# Designing a minibinder for the B5 domain of a bacterial phenylalanine–tRNA ligase

The target is the B5 domain of the phenylalanine–tRNA ligase beta subunit from *Borrelia garinii* subsp. *bavariensis*.

Target sequence: YFQEEVEFDVKNVNRLLGNNLTLERICLNLKKMGVSSYSRDFKNYIVPPFYRNDFLHEVDVIEDVMIGEGLASFYP

Starting minibinder, 82 residues: SFRRALIEAMRIVIDAPIDMPFDELRARVHRTADRLYPPGMPGYDNLRRIVNMILRRYERAQKSPRPALYQKARLQFLIDNQ

Predicted complex (target, then binder):
């Protein structure tokens, strides 16, 4: 029931996805997915919505960022 | 193409029965992605990382059917709204 926050790093998101998203765009994409995010002490975190229990690692955050962004911005 | 290979990899995950053994699913996904976008193509490593991210999350979700069904639905939404 109680869900822990998950940290993410903008560089890791972009390295995995092969993209150049800003923190602002990443957070906007997470908001589209119903996922709250915030920054504190130079670190970024998400707070999973109460109906999600599939956020265990940074890669889980990155998948939701990808889905919020859509496929149009991905290229070789 | 890169985009088509990613879409087809996601479709395999979406369509797979929840009780399909993960090793079998992973092998099928990798085989199809590599067929459509072979090693050496521009961005191959990038495609591979994205596909592996999806598979790792799915592997965990298979232990509990609701998270797996949720992931399938979100991937389908992504495909439908590209």

Everything said here about structure and binding comes from computational prediction, not from laboratory measurement.

## F2A with L6R

The starting design is the first baseline. Both edits fall in the binder's helix 1. F2 packs against the target's P76, and L6 only grazes the target's L71. F2A cuts an aromatic ring down to a methyl group, while L6R replaces a greasy side chain with a long, charged one.

Predicted binding is far weaker, and the baseline stays as it is. The model gives no dependable placement for the mutant, so its new contacts can't be read. A likely reason is the loss of hydrophobic surface combined with a charge beside apolar L71, though the pair can't be separated.

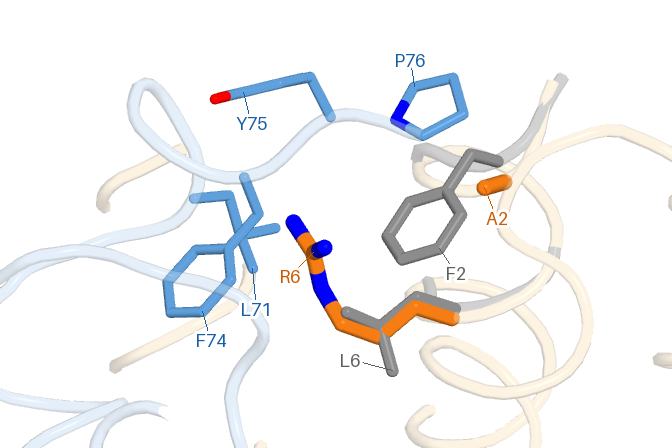
Close-up of F2A and L6R laid onto the earlier design's pose, near the target's L71, F74, Y75 and P76, with the old side chains gray, the new ones orange and the target blue. Here and below, any dashes link polar atoms that lie close in one sampled model; the text follows the consensus of the predictions, so the two can differ.

## I18V

I18 sits in a binder loop and has no steady contact with the target. The edit trims one carbon from a side chain that stays hydrophobic.

Predicted binding is stronger, and I18V joins the baseline. V18 doesn't touch the target either. The modelled changes lie elsewhere: the binder's I50 and L78 both now pack against the target's M66. Any benefit from V18 is therefore probably indirect, and the contacts don't show how it arises.

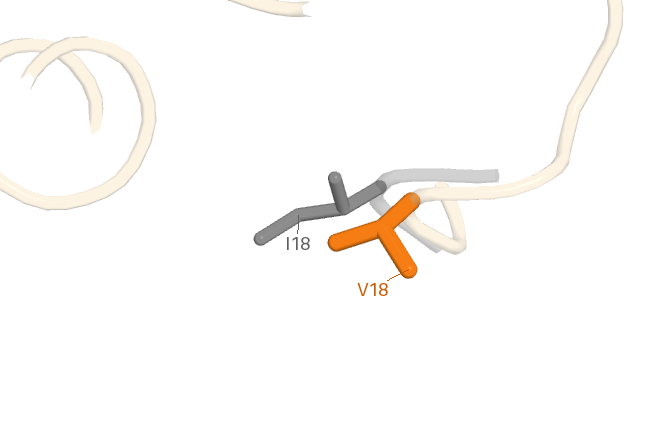
Close-up of I18V, where no target residue is close enough to be drawn.

## I54L with R57G

Both positions are in helix 3. I54 lightly touches the target's E63 and M66. R57 does much more: it forms salt bridges with the target's D54, D60, E63 and D64, hydrogen-bonds to the backbone of D54 and D60, and packs on D60 and E63. It also sits near the target's R52, a like charge. I54L keeps a hydrophobic residue of the same size, whereas R57G removes the whole side chain.

Predicted binding is far weaker, so neither edit is kept. No reliable interface emerges from the model. The loss of R57's positive charge amid four acids is the likelier cause, but I54L came along with it.

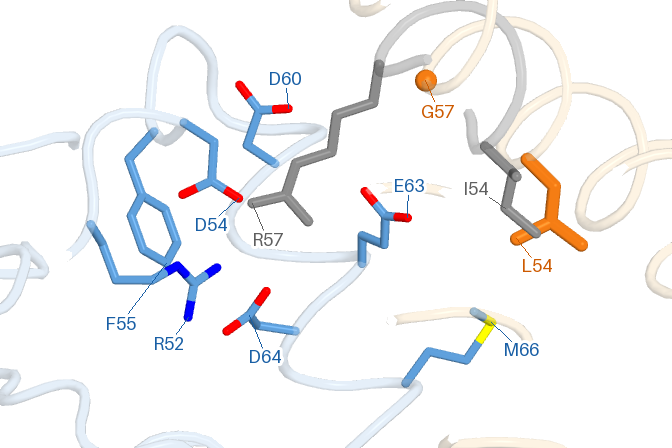
Close-up of I54L and R57G, with the target's R52, D54, F55, D60, E63, D64 and M66.

## R49F with L78E

R49, in helix 3, packs on the target's L16. L78, in helix 4, lies against the target's M66, I67, G70 and L71. One edit turns a charged residue aromatic, and the other turns a hydrophobic residue acidic.

This mutant's predicted binding is far weaker, and the baseline holds. The modelled pose is too uncertain to yield contacts. An acid at 78 would probably be a poor match for a mostly apolar surface, although R49F may also contribute.

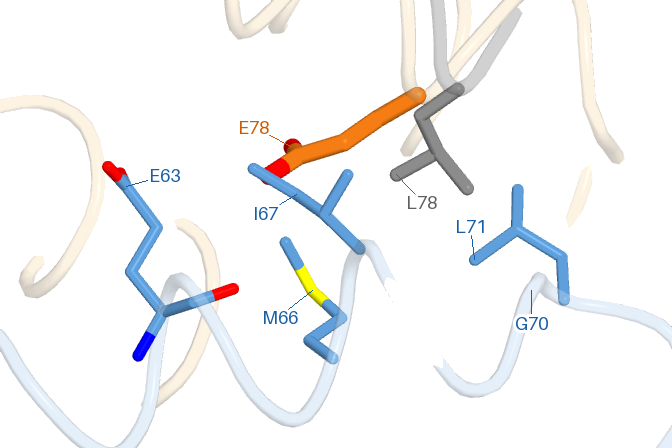
Close-up of L78E laid onto the earlier design's pose, with the target's E63, M66, I67, G70 and L71.

## F2Y with L78Y

The same position in helix 4 changes again, this time to an aromatic residue with a hydroxyl group. In the baseline, L78 still packs on the target's M66, I67, G70 and L71. F2, in helix 1, packs on the target's P76 and gains a hydroxyl of its own.

Predicted binding is about unchanged, and the baseline is kept. Y2 has no steady contact, and Y78 retains only I67 and G70. Elsewhere, the binder's Y70 gains a hydrogen bond to R52, while Q71 trades one to E63 for one to D54. N46 no longer packs on G18, nor R74 on M33. These gains and losses may roughly cancel.

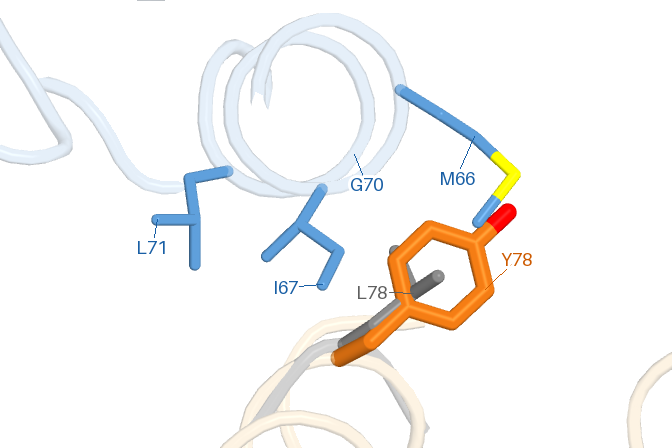
Close-up of L78Y, with the target's M66, I67, G70 and L71.

## R57Q with Y70K

R57 returns, with its salt bridges to the target's D54, D60, E63 and D64 and its hydrogen bonds to the backbone of D54 and D60. Glutamine is also long and polar but carries no charge. In helix 4, Y70 brushes the target's Y51, and the edit makes it a lysine.

The mutant's predicted binding is far weaker, and neither edit is carried forward. The model settles on no trustworthy arrangement. Q57 could still hydrogen-bond but couldn't form salt bridges, which probably matters here. Y70K remains a possible contributor.

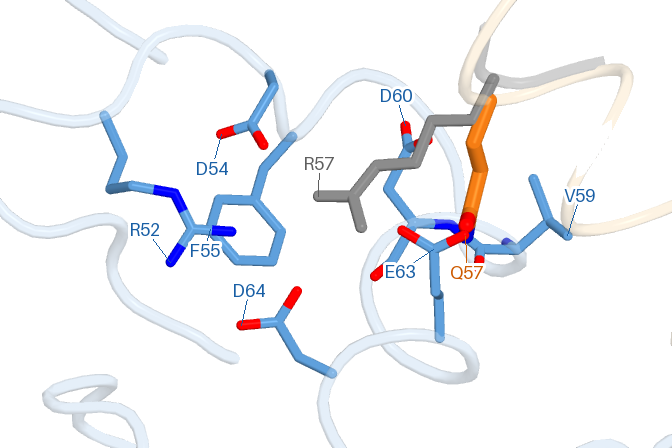
Close-up of R57Q laid onto the earlier design's pose, with the target's R52, D54, F55, V59, D60, E63 and D64.

## Y37N with R57I

Y37, in a loop, barely reaches the target's P76, and asparagine is smaller and more polar. R57, still the hub of the salt bridges to those four acids, becomes isoleucine, which is bulky but uncharged.

Predicted binding is again far weaker, and the baseline doesn't move. No clear set of contacts can be taken from the model. Isoleucine has nothing to offer acidic partners, so R57I is the more probable source of the loss, though Y37N isn't ruled out.

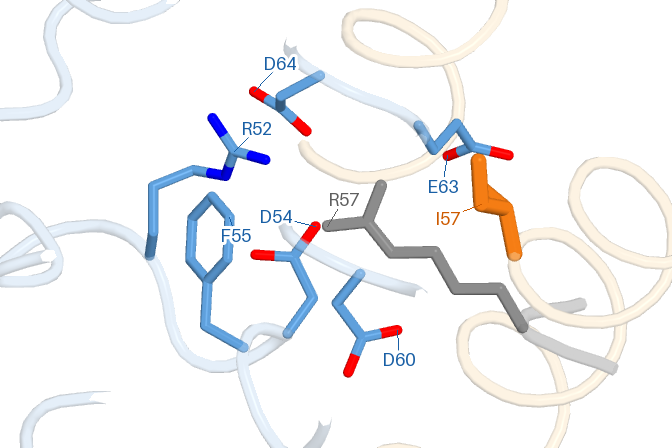
Close-up of R57I laid onto the earlier design's pose, with the target's R52, D54, F55, D60, E63 and D64.

## R60V

R60 lies in helix 3, near R57. It packs on the target's L56 and forms a salt bridge with D60. Valine is shorter and uncharged.

Predicted binding is far weaker, and R60 stays. The mutant's interface can't be read with any assurance. Since this is the only edit, the drop belongs to it, and the lost salt bridge with D60 is a plausible reason.

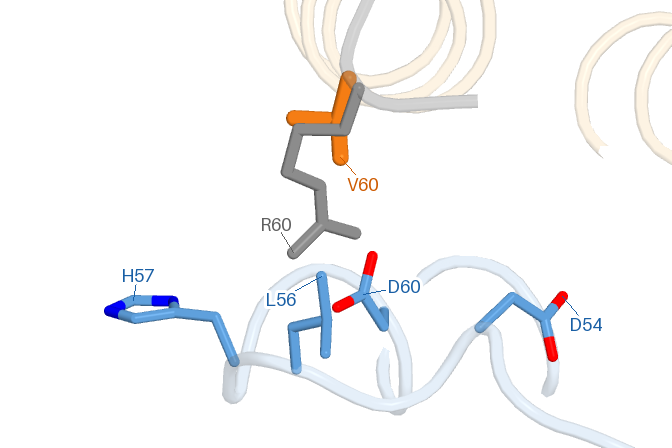
Close-up of R60V, with the target's D54, L56, H57 and D60.

## L78R

L78 changes alone here. It packs on the target's M66, I67, G70 and L71, and arginine puts a positive charge in its place.

The result is far weaker predicted binding, and the baseline keeps its leucine. The model offers no firm pose. With no second edit to share the blame, a charge at 78 appears unwelcome, probably because the surface facing it is largely hydrophobic.

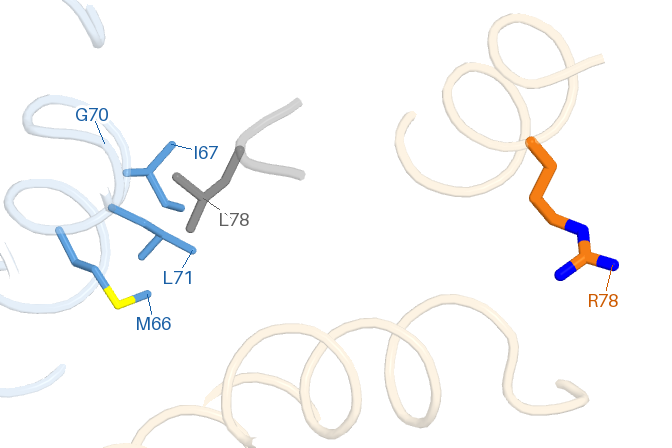
Close-up of L78R laid onto the earlier design's pose, with the target's M66, I67, G70 and L71.

## M53Q with Q82E

M53, in helix 3, packs on the target's L16, V59, I62, E63 and M66. Q82, at the binder's C-terminal end, packs on G70 and L71 and hydrogen-bonds to the backbone of L71. M53Q swaps a greasy side chain for a polar one of similar length, and Q82E adds a negative charge.

Predicted binding is far weaker, and both edits are dropped. The modelled mutant has no well-defined interface. A polar group among the target's L16, V59, I62 and M66 is a reasonable suspect, but the effect of Q82E can't be separated from it.

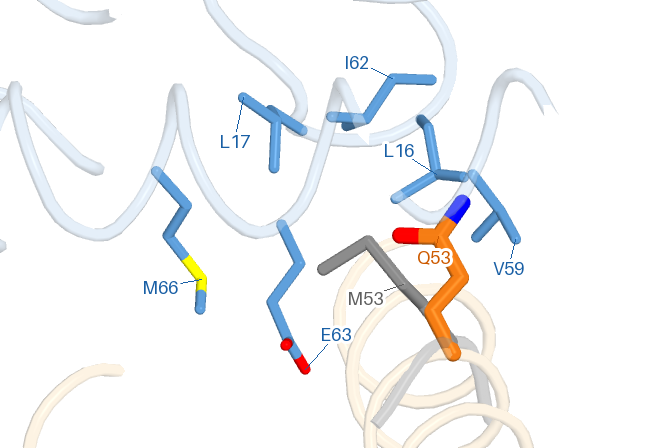
Close-up of M53Q laid onto the earlier design's pose, with the target's L16, L17, V59, I62, E63 and M66.

## N46Q with L78F

N46, in helix 3, hydrogen-bonds to the backbone of the target's R15 and L16 and packs on L17 and G18. Glutamine lengthens it by one carbon. L78 still covers M66, I67, G70 and L71, and phenylalanine makes it larger and aromatic without adding polarity.

Predicted binding is far stronger, and both edits enter the baseline. F78 keeps all four contacts and adds the target's F74, which the binder's F2 and L6 now also reach. Q46 hydrogen-bonds to the backbone of L17 and packs on it. R57 adds packing on D54, while R49 loses L16, I50 loses L17 and Q71 loses its hydrogen bond to E63. The larger hydrophobic surface at 78 probably helps, but N46Q may share the credit.

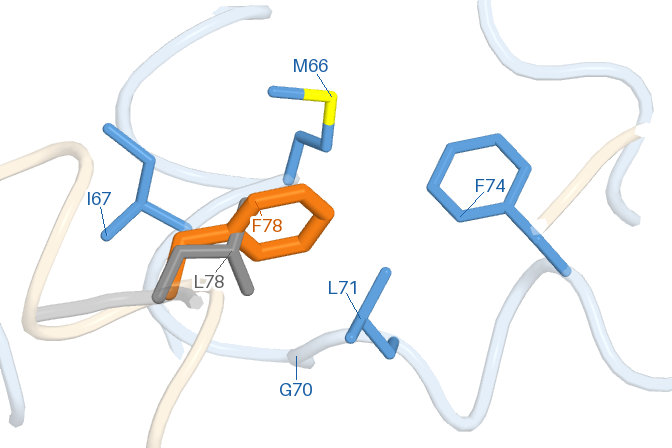
Close-up of L78F, with the target's M66, I67, G70, L71 and F74.

## R57Y

R57 is now the only position edited. It still has its four salt bridges and its hydrogen bonds to the backbone of D54 and D60. Tyrosine is large and can hydrogen-bond, but it is neutral.

Predicted binding is far weaker, and arginine remains. This time the contacts are readable: Y57 hydrogen-bonds to the target's D54 and packs on D54 and E63, yet every salt bridge is gone. The binder's R60 also loses its hydrogen bond to the backbone of D54. Contact alone doesn't seem to replace the positive charge.

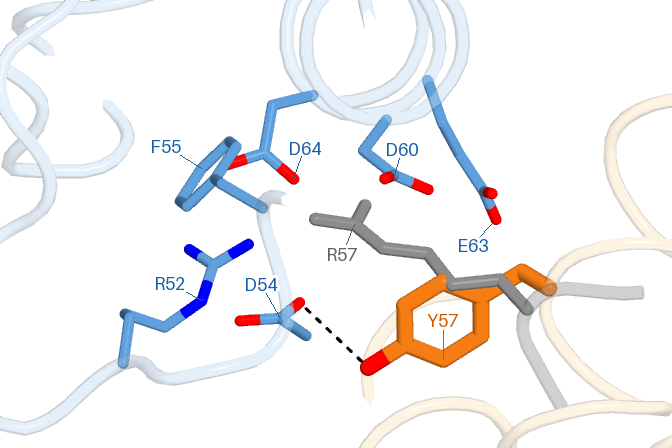
Close-up of R57Y, with the target's R52, D54, F55, D60, E63 and D64.

## R3P with V13I

Both edits are in helix 1. R3 packs on the target's L71, and V13 has no steady target contact. Proline is compact and rigid, while isoleucine is one carbon larger than valine.

Predicted binding is stronger, and both edits join the baseline. P3 merely grazes L71, and I13 touches nothing on the target. Elsewhere, Q46 packs on G18, I50 packs on L17, and R49 hydrogen-bonds to the backbone of L16, while L6 and F78 lose F74. The contacts don't settle which edit helps, or why.

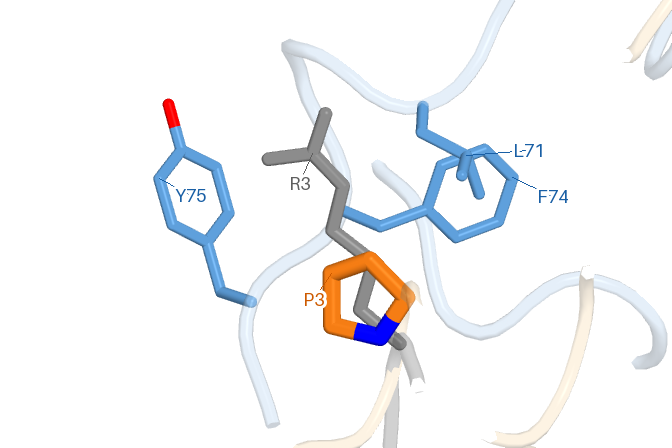
Close-up of R3P, with the target's L71, F74 and Y75.

## I13V with F78H

I13V reverses a change just adopted, at a position away from the target. F78 packs on the target's M66, I67, G70 and L71, and histidine keeps a ring but makes it smaller and more polar.

Predicted binding is far weaker, and the baseline retains I13 and F78. H78 has no steady target contact. P3 gains packing on Y75, but I50 loses F74, R57 loses its packing on D54, and R49 loses a hydrogen bond to the backbone of R15. Histidine's polarity probably suits this apolar surface poorly, with I13V an unresolved partner.

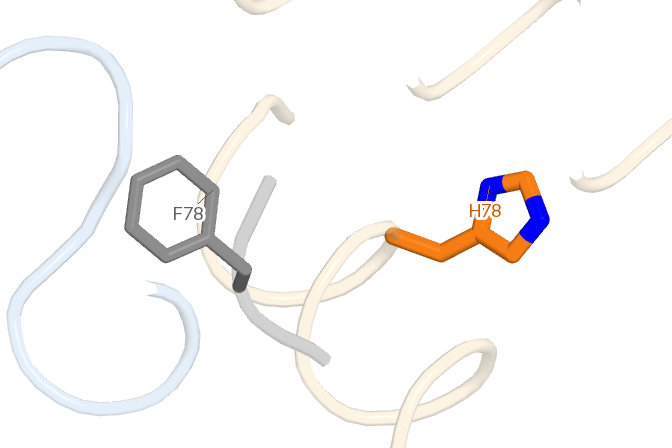
Close-up of F78H, with the old binder laid onto the new pose and no target residue close enough to be drawn.

## M10Q with F78M

M10, in helix 1, brushes the target's M66, and glutamine makes it polar. F78, with its four hydrophobic-patch contacts, becomes methionine, which is flexible and still hydrophobic.

Predicted binding is far weaker, so the baseline stands. Yet M78 packs on M66, I67, G70 and L71, and on F74 as well. Q10 lightly touches L71, and the only other loss is R57's packing on D54. The contacts don't explain so large a drop, and either edit could be responsible.

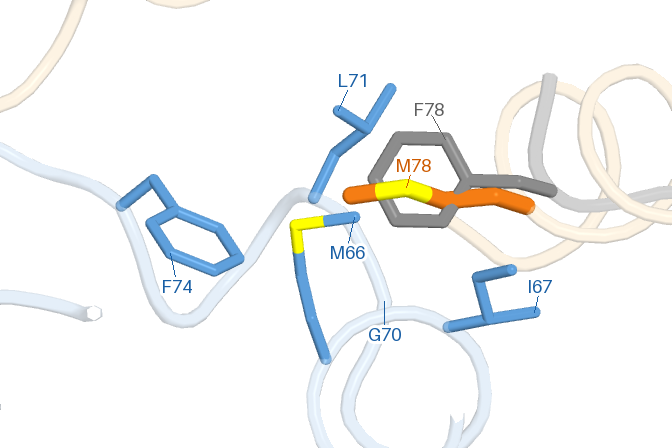
Close-up of F78M, with the target's M66, I67, G70, L71 and F74.

## I50V with R56D

Both edits are in helix 3. I50 packs on the target's L17, M66 and F74, and valine is slightly smaller. R56 barely meets V59, and aspartate reverses its charge.

Predicted binding is stronger, and both edits are carried forward. V50 keeps only F74, and D56 has no steady contact. In helix 1, P3 now packs on L71 and Y75 and L6 packs on F74, while I7 loses L71. Q46 gives up its packing on L17 and G18. The gain isn't explained by the edited residues' own contacts, and the two edits can't be told apart.

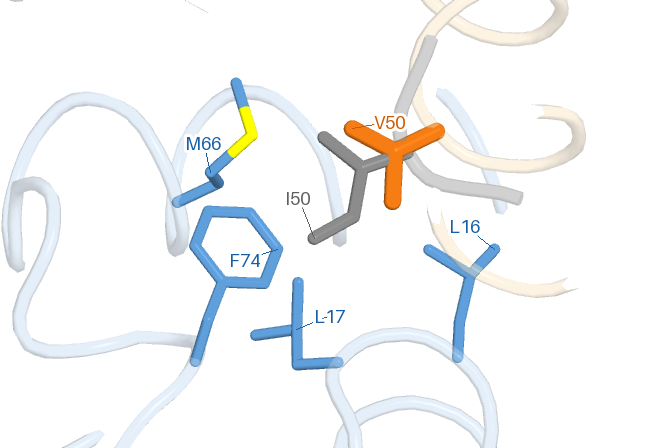
Close-up of I50V, with the target's L16, L17, M66 and F74.

## F2H with V50F

F2 and V50 both pack on the target's F74. Histidine makes position 2 more polar, and phenylalanine makes position 50 much bulkier.

Predicted binding is far weaker, and the baseline is unchanged. H2 packs on Y75 and hydrogen-bonds to it, and F50 reaches L17, M66 and F74. R49, M53 and R57 each gain a contact too, while M53 loses I62 and F78 loses M66. The tally of contacts doesn't account for the result. Excess bulk at 50 is one possibility, but F2H is another.

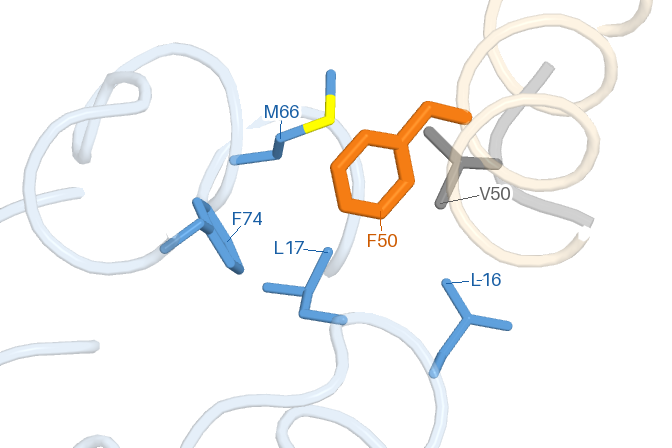
Close-up of V50F, with the target's L16, L17, M66 and F74.

## R57G with L75N

R57G returns on a different baseline, where R57 still bridges to D54, D60, E63 and D64. Its partner this time is L75N in helix 4, which makes a residue that lightly touches the target's E63 and I67 polar.

Predicted binding is far weaker, and neither edit stays. The model can't place the mutant with any certainty. Losing the arginine's charge again offers a likely reason, with some doubt left by L75N.

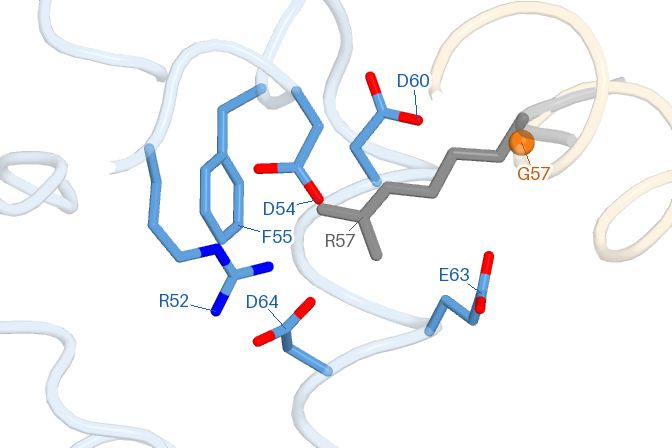
Close-up of R57G laid onto the earlier design's pose, with the target's R52, D54, F55, D60, E63 and D64.

## L6R with I7T

These neighbors are in helix 1. L6 packs on the target's F74, and I7 skims L71. L6R introduces a charge, and I7T a smaller, more polar side chain.

Predicted binding is far weaker, and the baseline survives intact. No interface can be described with confidence. Both edits reduce hydrophobic character near F74 and L71, which probably hurts, but their shares are unknown.

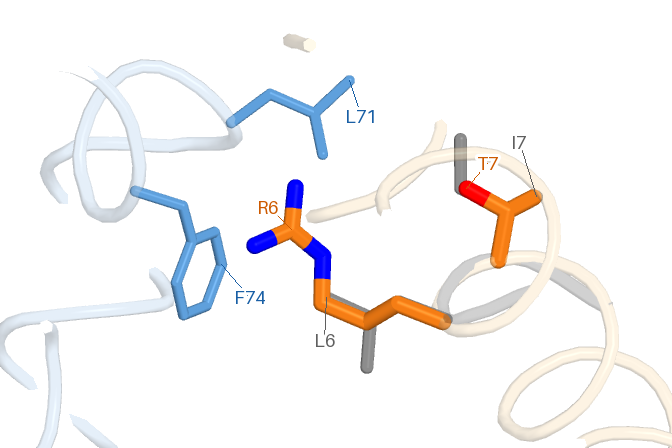
Close-up of L6R and I7T laid onto the earlier design's pose, with the target's L71 and F74.

## The best design

The overall best is the baseline set by I50V with R56D. It carries R3P, V13I, I18V, N46Q, I50V, R56D and L78F, and its predicted binding is far stronger than the starting design's.

Final design: SFPRALIEAMRIIIDAPVDMPFDELRARVHRTADRLYPPGMPGYDQLRRVVNMILDRYERAQKSPRPALYQKARLQFFIDNQ

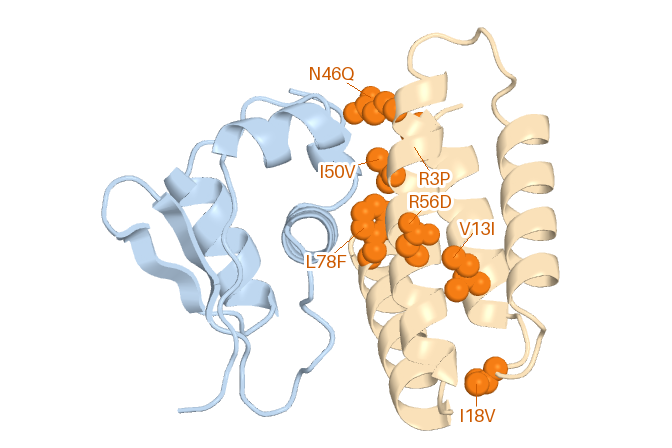
The whole final complex, with the target pale blue, the binder pale orange and the side chains that differ from the start shown as orange spheres.

## What this target wants from a binder

The predictions favor a binder that meets two different surfaces at once. One is acidic: the target's D54, D60, E63 and D64. Here the binder needs arginine at 57 and 60. Glycine, glutamine, isoleucine and tyrosine at 57 all come with far weaker predicted binding, and tyrosine does so as a lone edit, as does valine at 60. Size or hydrogen bonding without positive charge looks insufficient.

The other surface is hydrophobic, built around the target's M66, I67, L71 and F74. Position 78 favors a large, apolar side chain, and phenylalanine is the best seen. Arginine fails there by itself, and glutamate and histidine fail in company. Tyrosine roughly holds level alongside F2Y. Methionine is a caution: paired with M10Q, it keeps its contacts yet fares far worse.

Around that core, the predictions favor phenylalanine at 2, leucine at 6 and methionine at 53, though the evidence comes from paired edits. Valine at 50 is in the best design, and phenylalanine there, tried with F2H, is not supported. At 46, glutamine suits the backbone of the target's L16 and L17, again with shared credit.

What to avoid is charge against the hydrophobic patch and neutral replacements against the acids. Two further habits are worth keeping: don't equate more contacts with stronger predicted binding, and don't ignore positions away from the interface, since I18V improves the prediction without touching the target.